This walk-through follows a nanobody, a single-domain antibody of 113 residues, as substitutions were made in it one step at a time. Its target is a TfoX/Sxy family protein from Paracoccaceae; the sequence shown may be only one domain of it. Every structure and outcome described here was computed, not measured, and whether any of these designs really binds is unknown.

Target sequence: MAHDEGVAELLRERLEGERFREQRMFGGLALMVEGHMVAGVLGESALFRPGRDRMEEALALPGVTPMTMGARTMGGFVAASPEALGDDATLDRLLALSLACIRALPPKA

Starting design: EVQLVESGGGVVQPGGSLRLSCVASRITISNRMLAWYRQTPGNQRDWLATITRSNFEDYADSVKGRFTVSRDNAKNTVYLQMNSLRPEDTALYYCRDELRFYWGQGTLVTVSS

Predicted structure:
């Protein structure tokens, strides 16, 4: 398993209910709402999607860095360290930013 | 069974103010992310404001500076203070438990001269 199950369970607890789906991704786990990733897990890190317009706001939070996949920076996505995940205020802000981003996107089938 | 009940809607003149309330039952709002939405006939619900359980507030551009979301944990109630109301703010207003996707029934706001 290429993701920390403790981090996955933390995200599941915050996204209680039947409205999200879990989906495997590049060695990790994605939590999908209406076909868009709202959060994910890769290794010990959680992934969030503030979107390009709100990247500065997300990156100002301690323990939050741009998400990269190999040599590419994934625009509009951030990674949160275990330190960031241990802070409820940071976690809540990252979730709020991800939800704001996906609200602006059309639903996928 | 979780219920969210909105109230405080009514008819108000342009430039006026209203305060909407959303009272929750069977859940404790102190650990919830709550949001306000509005809907006009034939359209999707538009997000307006969110308050996280740590009291971070986020607003849609169309209402920023005019609307304020808040909560009173002792009353298990979330509020939307709406100032400088415009005719285009006329809509059915809903509160929502954002991470659990529960909706209230809605309260109607009409802004007309």
């Amino acid at each position: 398993m290429a993701h920390d199950e403790g981090v996955a369970e933390l995200l599941r607890e915050r996204l209680e209910g039947e409205r999200f789906r879990e989906q495997r991704m590049f060695g990790g786990l994605a939590l999908m709402v209406e076909g868009h990733m709202v959060a994910g897990v890769l290794g010990e890190s959680a992934l969030f999607r503030p979107g390009r317009d709100r990247m500065e706001e997300a990156l100002a939070l301690p323990g939050v860095t741009p998400m990269t996949m190999g040599a590419r920076t994934m625009g509009g996505f951030v990674a949160a360290s275990p330190e960031a995940l241990g802070d409820d205020a940071t976690l809540d802000r990252l979730l709020a930013l991800s939800l704001a981003c996906i609200r602006a996107l059309p639903p996928k089938a | 069974e979780v219920q969210l009940v909105e109230s405080g809607g009514g008819v108000v003149q342009p430039g006026g103010s209203l305060r909407l309330s959303c009272v929750a039952s069977r859940i404790t709002i102190s650990n919830r992310m709550l949001a306000w939405y509005r809907q006009t006939p034939g359209n999707q619900r538009d997000w307006l404001a969110t308050i996280t359980r740590s009291n971070f507030e986020d607003y849609a551009d169309s209402v920023k500076g005019r609307f304020t979301v808040s909560r009173d944990n002792a009353k298990n109630t979330v509020y939307l203070q709406m100032n400088s109301l415009r005719p285009e703010d006329t809509a059915l207003y809903y509160c929502r438990d954002e991470l659990r996707f529960y909706w209230g029934q809605g309260t109607l706001v009409t802004v007309s001269s």

Residues are numbered sequentially along each chain, not by an antibody scheme.

In the starting model, the nanobody sat against a mostly helical face of the target, flanked by charged loops. Its CDR2 did much of the work. Arg53 formed salt bridges with the target's Asp88 and Asp92, although the target's Arg14, also positive, lay close by. Thr52 packed against Asp92, Ser54 against Ala89 and Phe56 against Arg93, while Asp58 paired with the target's Arg54. From CDR1, Met33 rested on the target's Ala96. In CDR3, Glu98 formed a salt bridge with the target's Arg103, Arg100 formed one with Glu16, Leu99 packed on Arg14, and Phe101 lay against Arg19 and Val33. The framework residues Tyr37 and Trp47 both leaned on Arg103.

Each step below was built on the running best, the most favorably predicted design up to that point.

## Step 1: Arg100Glu

The predicted verdict on Arg100Glu was reduced binding, so the running best stayed as it was. In CDR3, Arg100 had packed against the target's Glu16 and formed a salt bridge with it. Glu100 was not placed reliably in the model. The likely problem was charge: glutamate puts a negative group where the target already has one, turning attraction into repulsion.

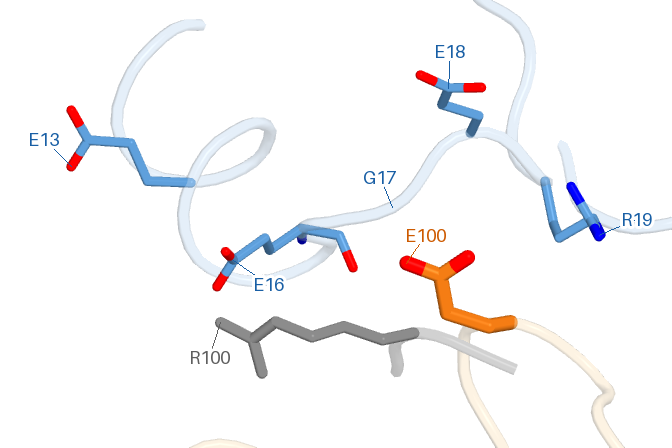
Arg100Glu in close-up, with the old side chain in gray, the new one in orange and the target's Glu13, Glu16, Gly17, Glu18 and Arg19 in blue. Throughout, dashed lines are the polar contacts of just the one model drawn; only those that persist from model to model count as bonds in the text.

## Step 2: Ser54Arg and Arg100Asn

Under Ser54Arg and Arg100Asn together, the interface was predicted to become much weaker, and neither was kept. Ser54 had packed on the target's Ala89, and Arg100 had paired with Glu16. Neither replacement had a dependable position. Asparagine carries no charge, so it could not replace the salt bridge to Glu16, which probably contributed. How much of the loss came from Arg54 cannot be separated out.

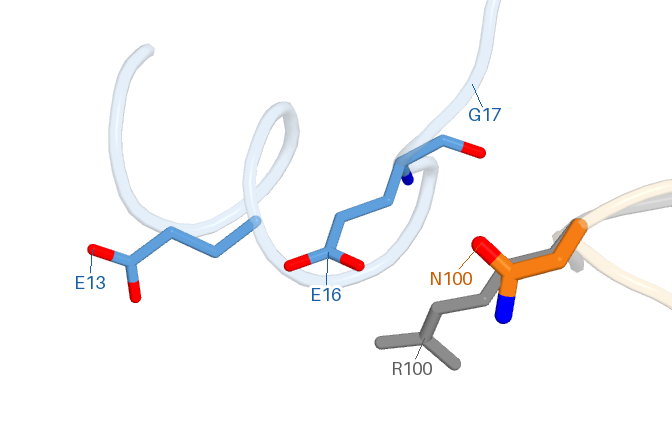
Arg100Asn laid onto the earlier design's pose, with the target's Glu13, Glu16 and Gly17.

## Step 3: Arg53Leu and Phe101Tyr

Computed for Arg53Leu with Phe101Tyr: binding to the target about unaltered, so the running best was retained. Leu53 still packed on the target's Asp92 but lost the salt bridges to Asp88 and Asp92. Tyr101 no longer held a steady contact, where Phe101 had touched Arg19 and Val33. One plausible offset is that uncharged leucine also removed the like charge facing the target's Arg14.

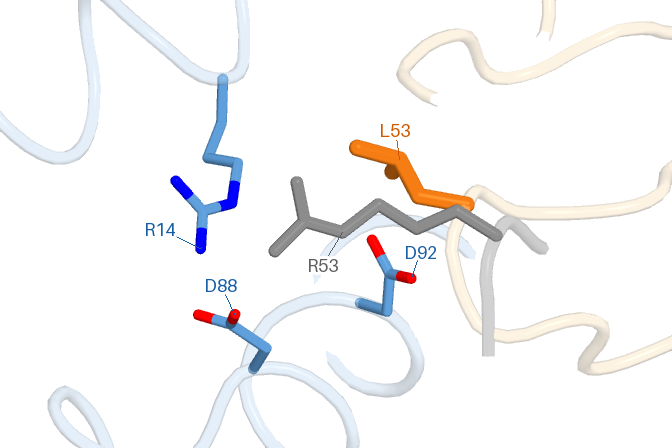
Arg53Leu in close-up, with the target's Arg14, Asp88 and Asp92.

## Step 4: Arg53Met and Glu98Arg

Arg53Met and Glu98Arg together were predicted to make binding much weaker, and the running best did not change. Arg53 had bridged Asp88 and Asp92, and Glu98 had bridged the target's Arg103. The model settled on no clear placement for either new side chain. Glu98Arg set a positive charge against the positive Arg103, a likely source of repulsion, though the pair was never split to test this.

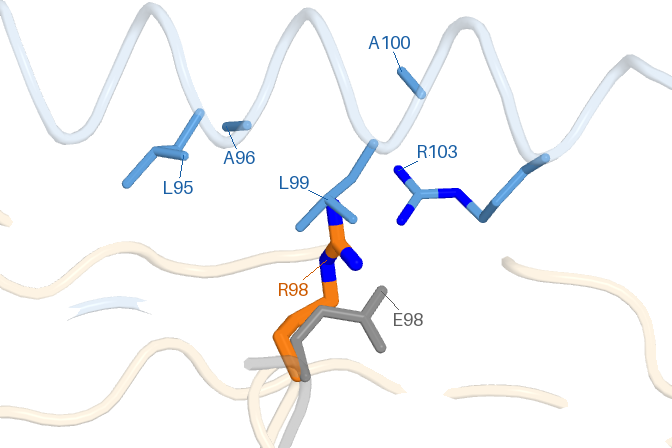
Glu98Arg laid onto the earlier design's pose, with the target's Leu95, Ala96, Leu99, Ala100 and Arg103.

## Step 5: Arg53Glu and Phe101Trp

Rated against the target, the interface with Arg53Glu and Phe101Trp was predicted to be likely worse than that of the running best, which stood. Arg53 had met two aspartates, and Phe101 had packed on the target's Arg19 and Val33. Neither new residue could be located with confidence. Glutamate at 53 would probably be repelled by Asp88 and Asp92. The part played by Trp101 is unresolved.

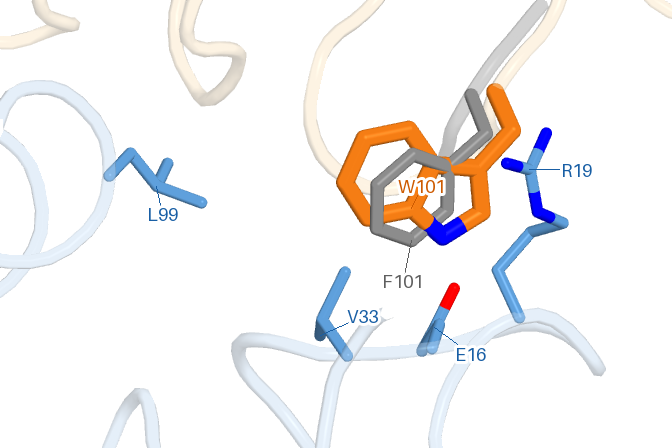
Phe101Trp laid onto the earlier design's pose, with the target's Glu16, Arg19, Val33 and Leu99.

## Step 6: Phe56Ile

The predicted verdict on Phe56Ile was reduced binding, and Phe56 stayed in the running best. This CDR2 residue had packed against the target's Arg93; Ile56 had no trustworthy placement there. Isoleucine is also nonpolar, but it is smaller and lacks the flat aromatic ring, which may have been what suited the long arginine side chain.

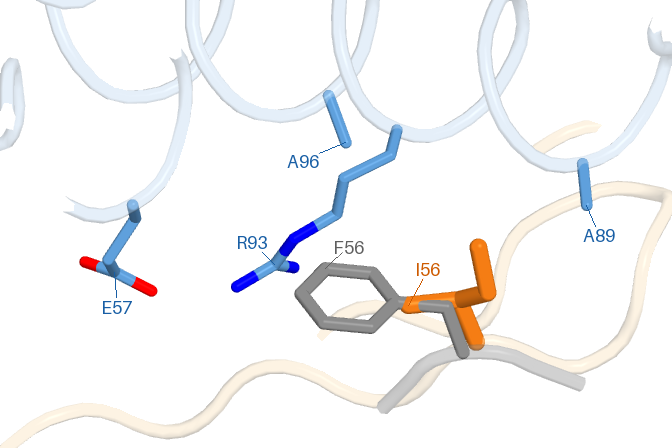
Phe56Ile in close-up, with the target's Glu57, Ala89, Arg93 and Ala96.

## Step 7: Thr50Tyr and Asp58Glu

Under Thr50Tyr and Asp58Glu, the interface was predicted to become weaker, and neither was carried forward. Thr50 had made only marginal contact with the target's Arg103, while Asp58 had formed a salt bridge with Arg54. Both new side chains were uncertain in the model. Each was larger than the one it replaced, so crowding is possible, but the contacts do not show which mattered.

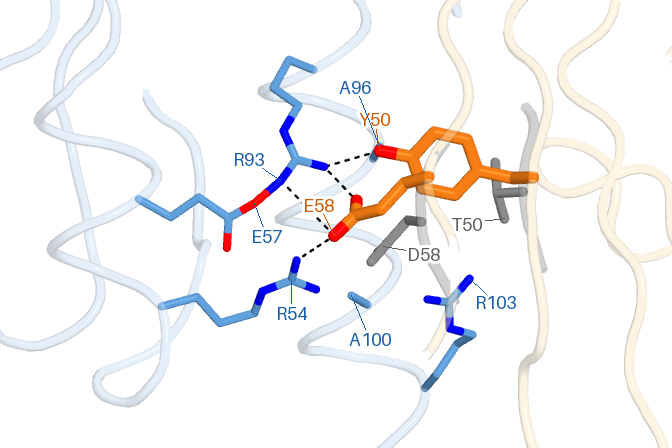
Asp58Glu and Thr50Tyr in close-up, with the target's Arg54, Glu57, Arg93, Ala96, Ala100 and Arg103.

## Step 8: Arg53Asp and Asp58Glu

Computed for Arg53Asp with Asp58Glu: weaker binding to the target, leaving the running best in place. Arg53 had bridged Asp88 and Asp92, and Asp58 had bridged the target's Arg54; neither replacement was confidently positioned. Asp53 probably suffered the same repulsion suggested for Glu53, facing two residues of its own charge. Asp58Glu had now appeared in two weaker pairs, but never alone.

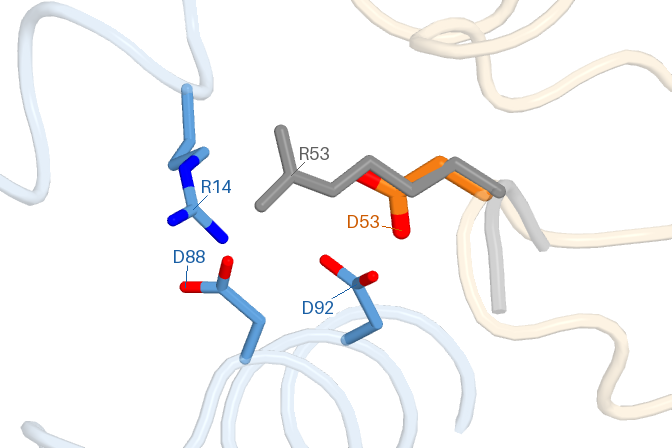
Arg53Asp laid onto the earlier design's pose, with the target's Arg14, Asp88 and Asp92.

## Step 9: Ser54Val

Ser54Val was predicted to make binding weaker, so Ser54 remained. Serine had packed on the target's Ala89, and Val54 could not be placed reliably. Valine is nonpolar and might have been expected to sit comfortably beside an alanine, so the contacts alone do not explain this result.

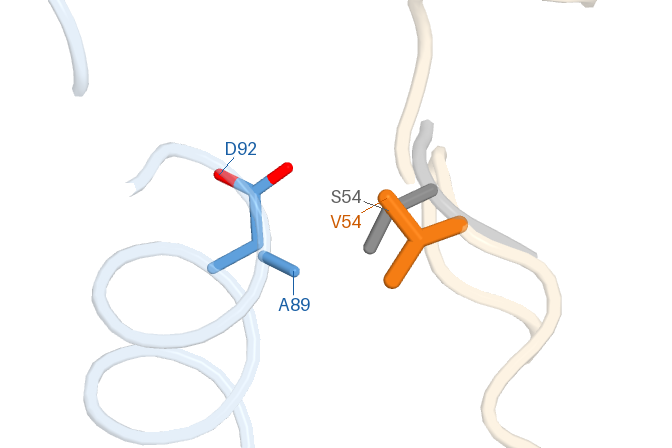
Ser54Val in close-up, with the target's Ala89 and Asp92.

## Step 10: Met33Trp and Phe56Tyr

Rated against the target, the interface with Met33Trp and Phe56Tyr was predicted to be likely worse than that of the running best, and neither was adopted. Met33 had packed on the target's Ala96 and Phe56 on Arg93. Neither new side chain was seen clearly. Tryptophan is bulkier than methionine and may have been too large beside Ala96, but the pairing leaves the cause open.

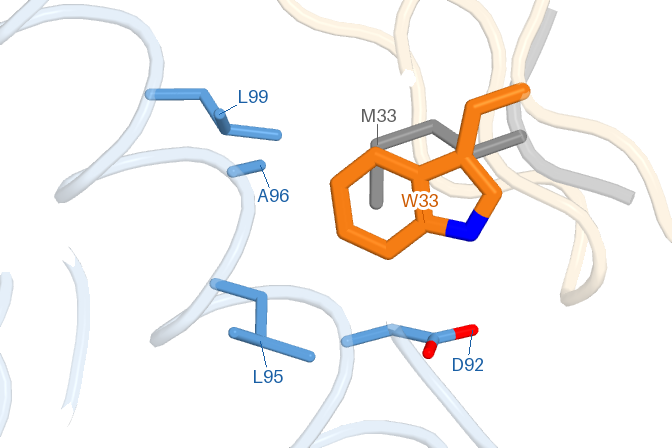
Met33Trp in close-up, with the target's Asp92, Leu95, Ala96 and Leu99.

## Step 11: Asp58Val

The predicted verdict on Asp58Val was improved binding, and Val58 was carried forward in a new running best. The salt bridge to the target's Arg54 gave way to packing on Arg54, Ala96 and Ala100. Nearby, Trp47 gained contact with Ala100, Phe56 with Leu97, and the backbone of Tyr59 hydrogen-bonded to Arg54. Ser54 lost its packing on Ala89, and Phe101 its packing on Val33. A small nonpolar side chain probably suited the alanines better than a charged one.

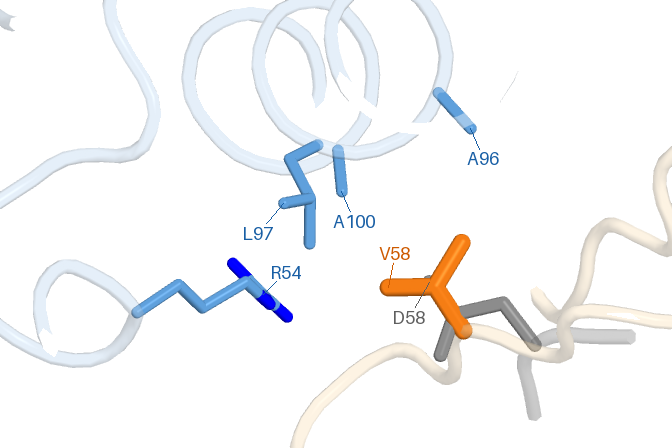
Asp58Val in close-up, with the target's Arg54, Ala96, Leu97 and Ala100.

## Step 12: Phe56Tyr and Phe101Leu

Under Phe56Tyr and Phe101Leu, the interface was predicted to become neither clearly stronger nor weaker, so the running best kept both phenylalanines. Tyr56 still packed on the target's Arg93 and Leu97 and added a hydrogen bond to Glu57. Leu101 packed on Gly17, as Phe101 had. Val58 gained contact with Leu97, but the side chain of Arg96 lost its hydrogen bond to the backbone of Gly17. These gains and losses may simply have balanced.

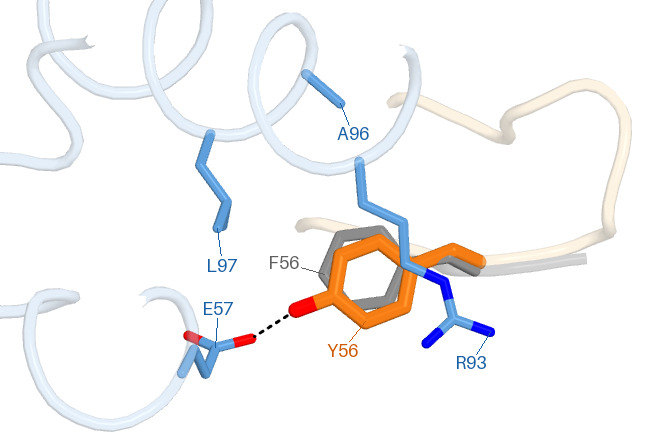
Phe56Tyr in close-up, with the target's Glu57, Arg93, Ala96 and Leu97.

## Step 13: Phe56Tyr and Val58Glu

Computed for Phe56Tyr with Val58Glu: much weaker binding to the target, and the running best was unchanged. Val58 had packed on the target's Arg54, Ala96 and Ala100; neither Glu58 nor Tyr56 had a reliable position. Since Phe56Tyr had been tolerated in the previous step, Val58Glu is the likelier culprit, perhaps because a charged group fits poorly against alanines. That remains an inference, as Val58Glu was not tried alone.

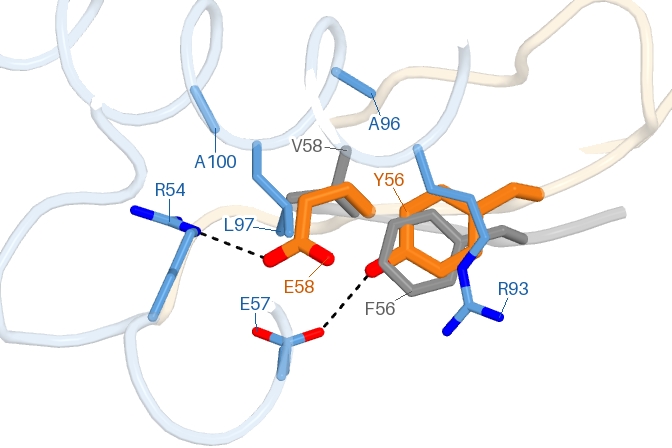
Val58Glu and Phe56Tyr in close-up, with the target's Arg54, Glu57, Arg93, Ala96, Leu97 and Ala100.

## Step 14: Thr52Ser and Ser54Thr

Thr52Ser and Ser54Thr together were predicted to make binding stronger, and both joined the running best. Ser52 hydrogen-bonded to the target's Asp92, where Thr52 had only packed. Ser54 had scarcely met Ala89, whereas Thr54 packed on Asp92 and hydrogen-bonded to it through both side chain and backbone. Arg53 added a backbone hydrogen bond to Asp92, and Phe56 reached Glu57. Met33 exchanged Asp92 for Leu95, and Arg96 lost its hydrogen bond to the Gly17 backbone. Small hydroxyl side chains probably suited the acidic Asp92, though the credit cannot be divided between them.

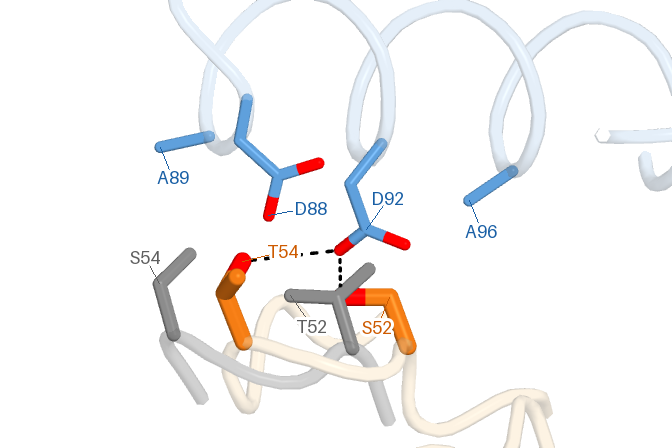
Ser54Thr and Thr52Ser in close-up, with the target's Asp88, Ala89, Asp92 and Ala96.

## Step 15: Ser52Phe and Leu99Ile

Rated against the target, the interface with Ser52Phe and Leu99Ile was predicted to be likely far worse than that of the running best, which was kept. Ser52 had hydrogen-bonded to the target's Asp92. The binder's Leu99 had packed on the target's own Leu99 and shared a backbone-to-backbone hydrogen bond with Glu18. Both replacements were poorly defined. Phenylalanine cannot offer serine's side-chain hydrogen bond, a probable part of the loss.

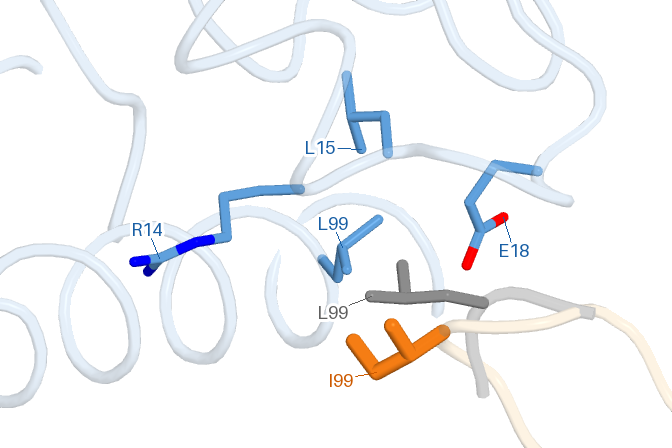
Leu99Ile in close-up, with the target's Arg14, Leu15, Glu18 and Leu99.

## Step 16: Val58Tyr

The predicted verdict on Val58Tyr was greatly reduced binding, and Val58 stayed. It had packed on the target's Arg54, Ala96, Leu97 and Ala100, whereas Tyr58 found no dependable place. Tyrosine is much larger than valine, so it was probably too bulky for this spot.

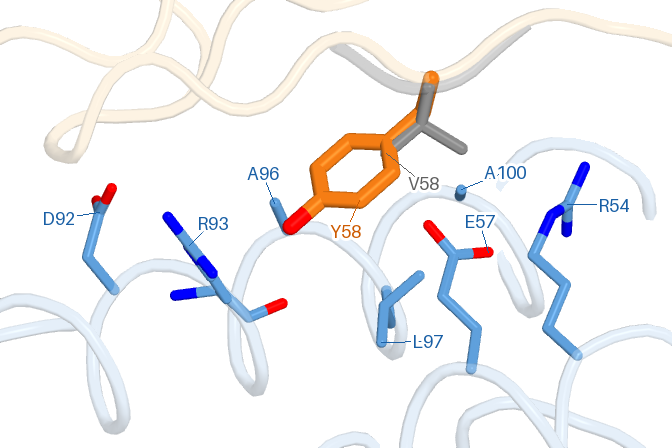
Val58Tyr laid onto the earlier design's pose, with the target's Arg54, Glu57, Asp92, Arg93, Ala96, Leu97 and Ala100.

## Step 17: Tyr59Glu and Arg96Asp

Under Tyr59Glu and Arg96Asp, the interface was predicted to become much weaker, and neither was taken up. Residue 59 kept its backbone hydrogen bond to the target's Arg54. Arg96, in CDR3, had formed a salt bridge with Glu18 while lying near the like-charged Arg103; Asp96 held no steady contact. Placing a negative charge near Glu18 may have hurt, but a contribution from Glu59 cannot be excluded.

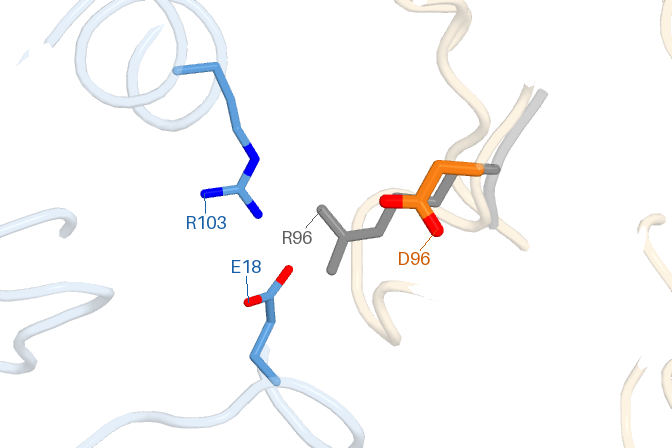
Arg96Asp in close-up, with the target's Glu18 and Arg103.

## Step 18: Thr50Leu and Tyr59Leu

Computed for Thr50Leu with Tyr59Leu: tighter binding to the target, and both entered the running best. Thr50 had held no steady contact, but Leu50 packed on the target's Ala96 and Ala100. Leu59 preserved the backbone hydrogen bond to Arg54. Met33 moved from Leu95 to the target's Leu99, and Arg96 lost its salt bridge with Glu18. The added nonpolar contact at 50 is a likely reason for the gain, although the two substitutions were not separated.

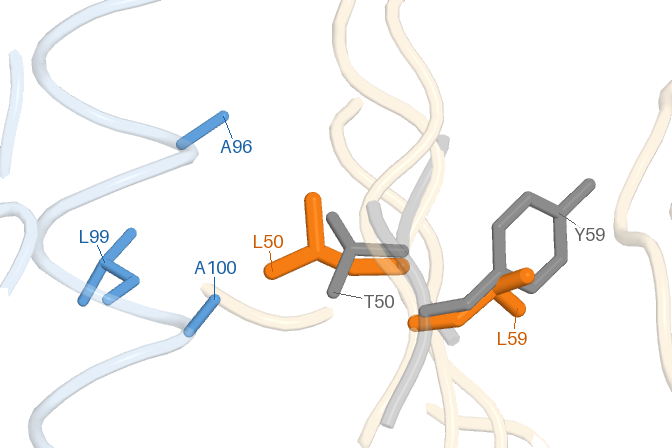
Thr50Leu and Tyr59Leu in close-up, with the target's Ala96, Leu99 and Ala100.

## Step 19: Glu98Asp and Leu99Ile

Glu98Asp and Leu99Ile together were predicted to make binding much weaker, and the running best stood. Asp98 kept the salt bridge to the target's Arg103 and even added packing and a backbone hydrogen bond. Ile99, however, packed on Leu15 and lost both the contact with the target's Leu99 and the backbone hydrogen bonds to Gly17 and Glu18. Those losses may outweigh the gains at 98, but the pair does not prove it.

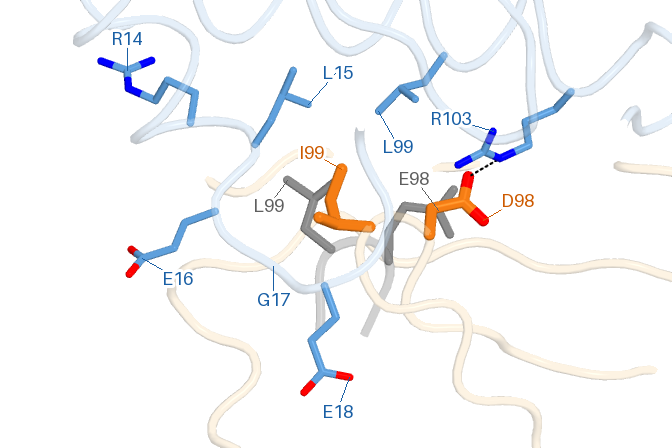
Leu99Ile and Glu98Asp in close-up, with the target's Arg14, Leu15, Glu16, Gly17, Glu18, Leu99 and Arg103.

## The final design

The overall best was the design from step 18, carrying Thr50Leu, Thr52Ser, Ser54Thr, Asp58Val and Tyr59Leu. It was predicted to bind far better than the starting design, with a confidently modelled interface.

Final design: EVQLVESGGGVVQPGGSLRLSCVASRITISNRMLAWYRQTPGNQRDWLALISRTNFEVLADSVKGRFTVSRDNAKNTVYLQMNSLRPEDTALYYCRDELRFYWGQGTLVTVSS

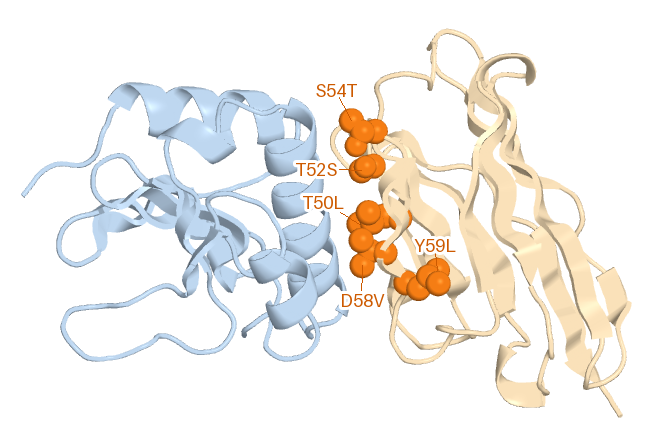
The whole final complex, with the target in pale blue, the binder in pale orange and the side chains that differ from the start as orange spheres.

## What this target wants from a binder

The predictions favor a CDR2 that combines nonpolar packing with polar contacts. Position 58 has the clearest lesson: a compact nonpolar valine against the target's Ala96, Leu97 and Ala100 was favored over aspartate and tyrosine, and probably over glutamate. Leucine at 50 appears to extend that patch, while tyrosine there came out worse in a different pair. Position 59 met the target only through its backbone, so its side-chain preference remains unclear.

Near the target's Asp92, small hydroxyl residues at 52 and 54 were favored as a pair, while valine at 54 was not. Arginine at 53 suits Asp88 and Asp92. Leucine there was tolerated in one pair, but acidic residues are best avoided. At 56, an aromatic ring is the safer choice: isoleucine was predicted to be worse, and tyrosine was tolerated in one setting.

In CDR3, the predictions favor keeping Arg100 opposite Glu16 and a negative charge at 98 opposite Arg103. They also favor leucine at 99, since both pairs containing isoleucine fell far behind, though neither isolates it. Position 101 seems more forgiving. The broad caution is to avoid placing like charges against the target's acidic and basic residues, and to avoid bulk or charge where the binder meets its alanines.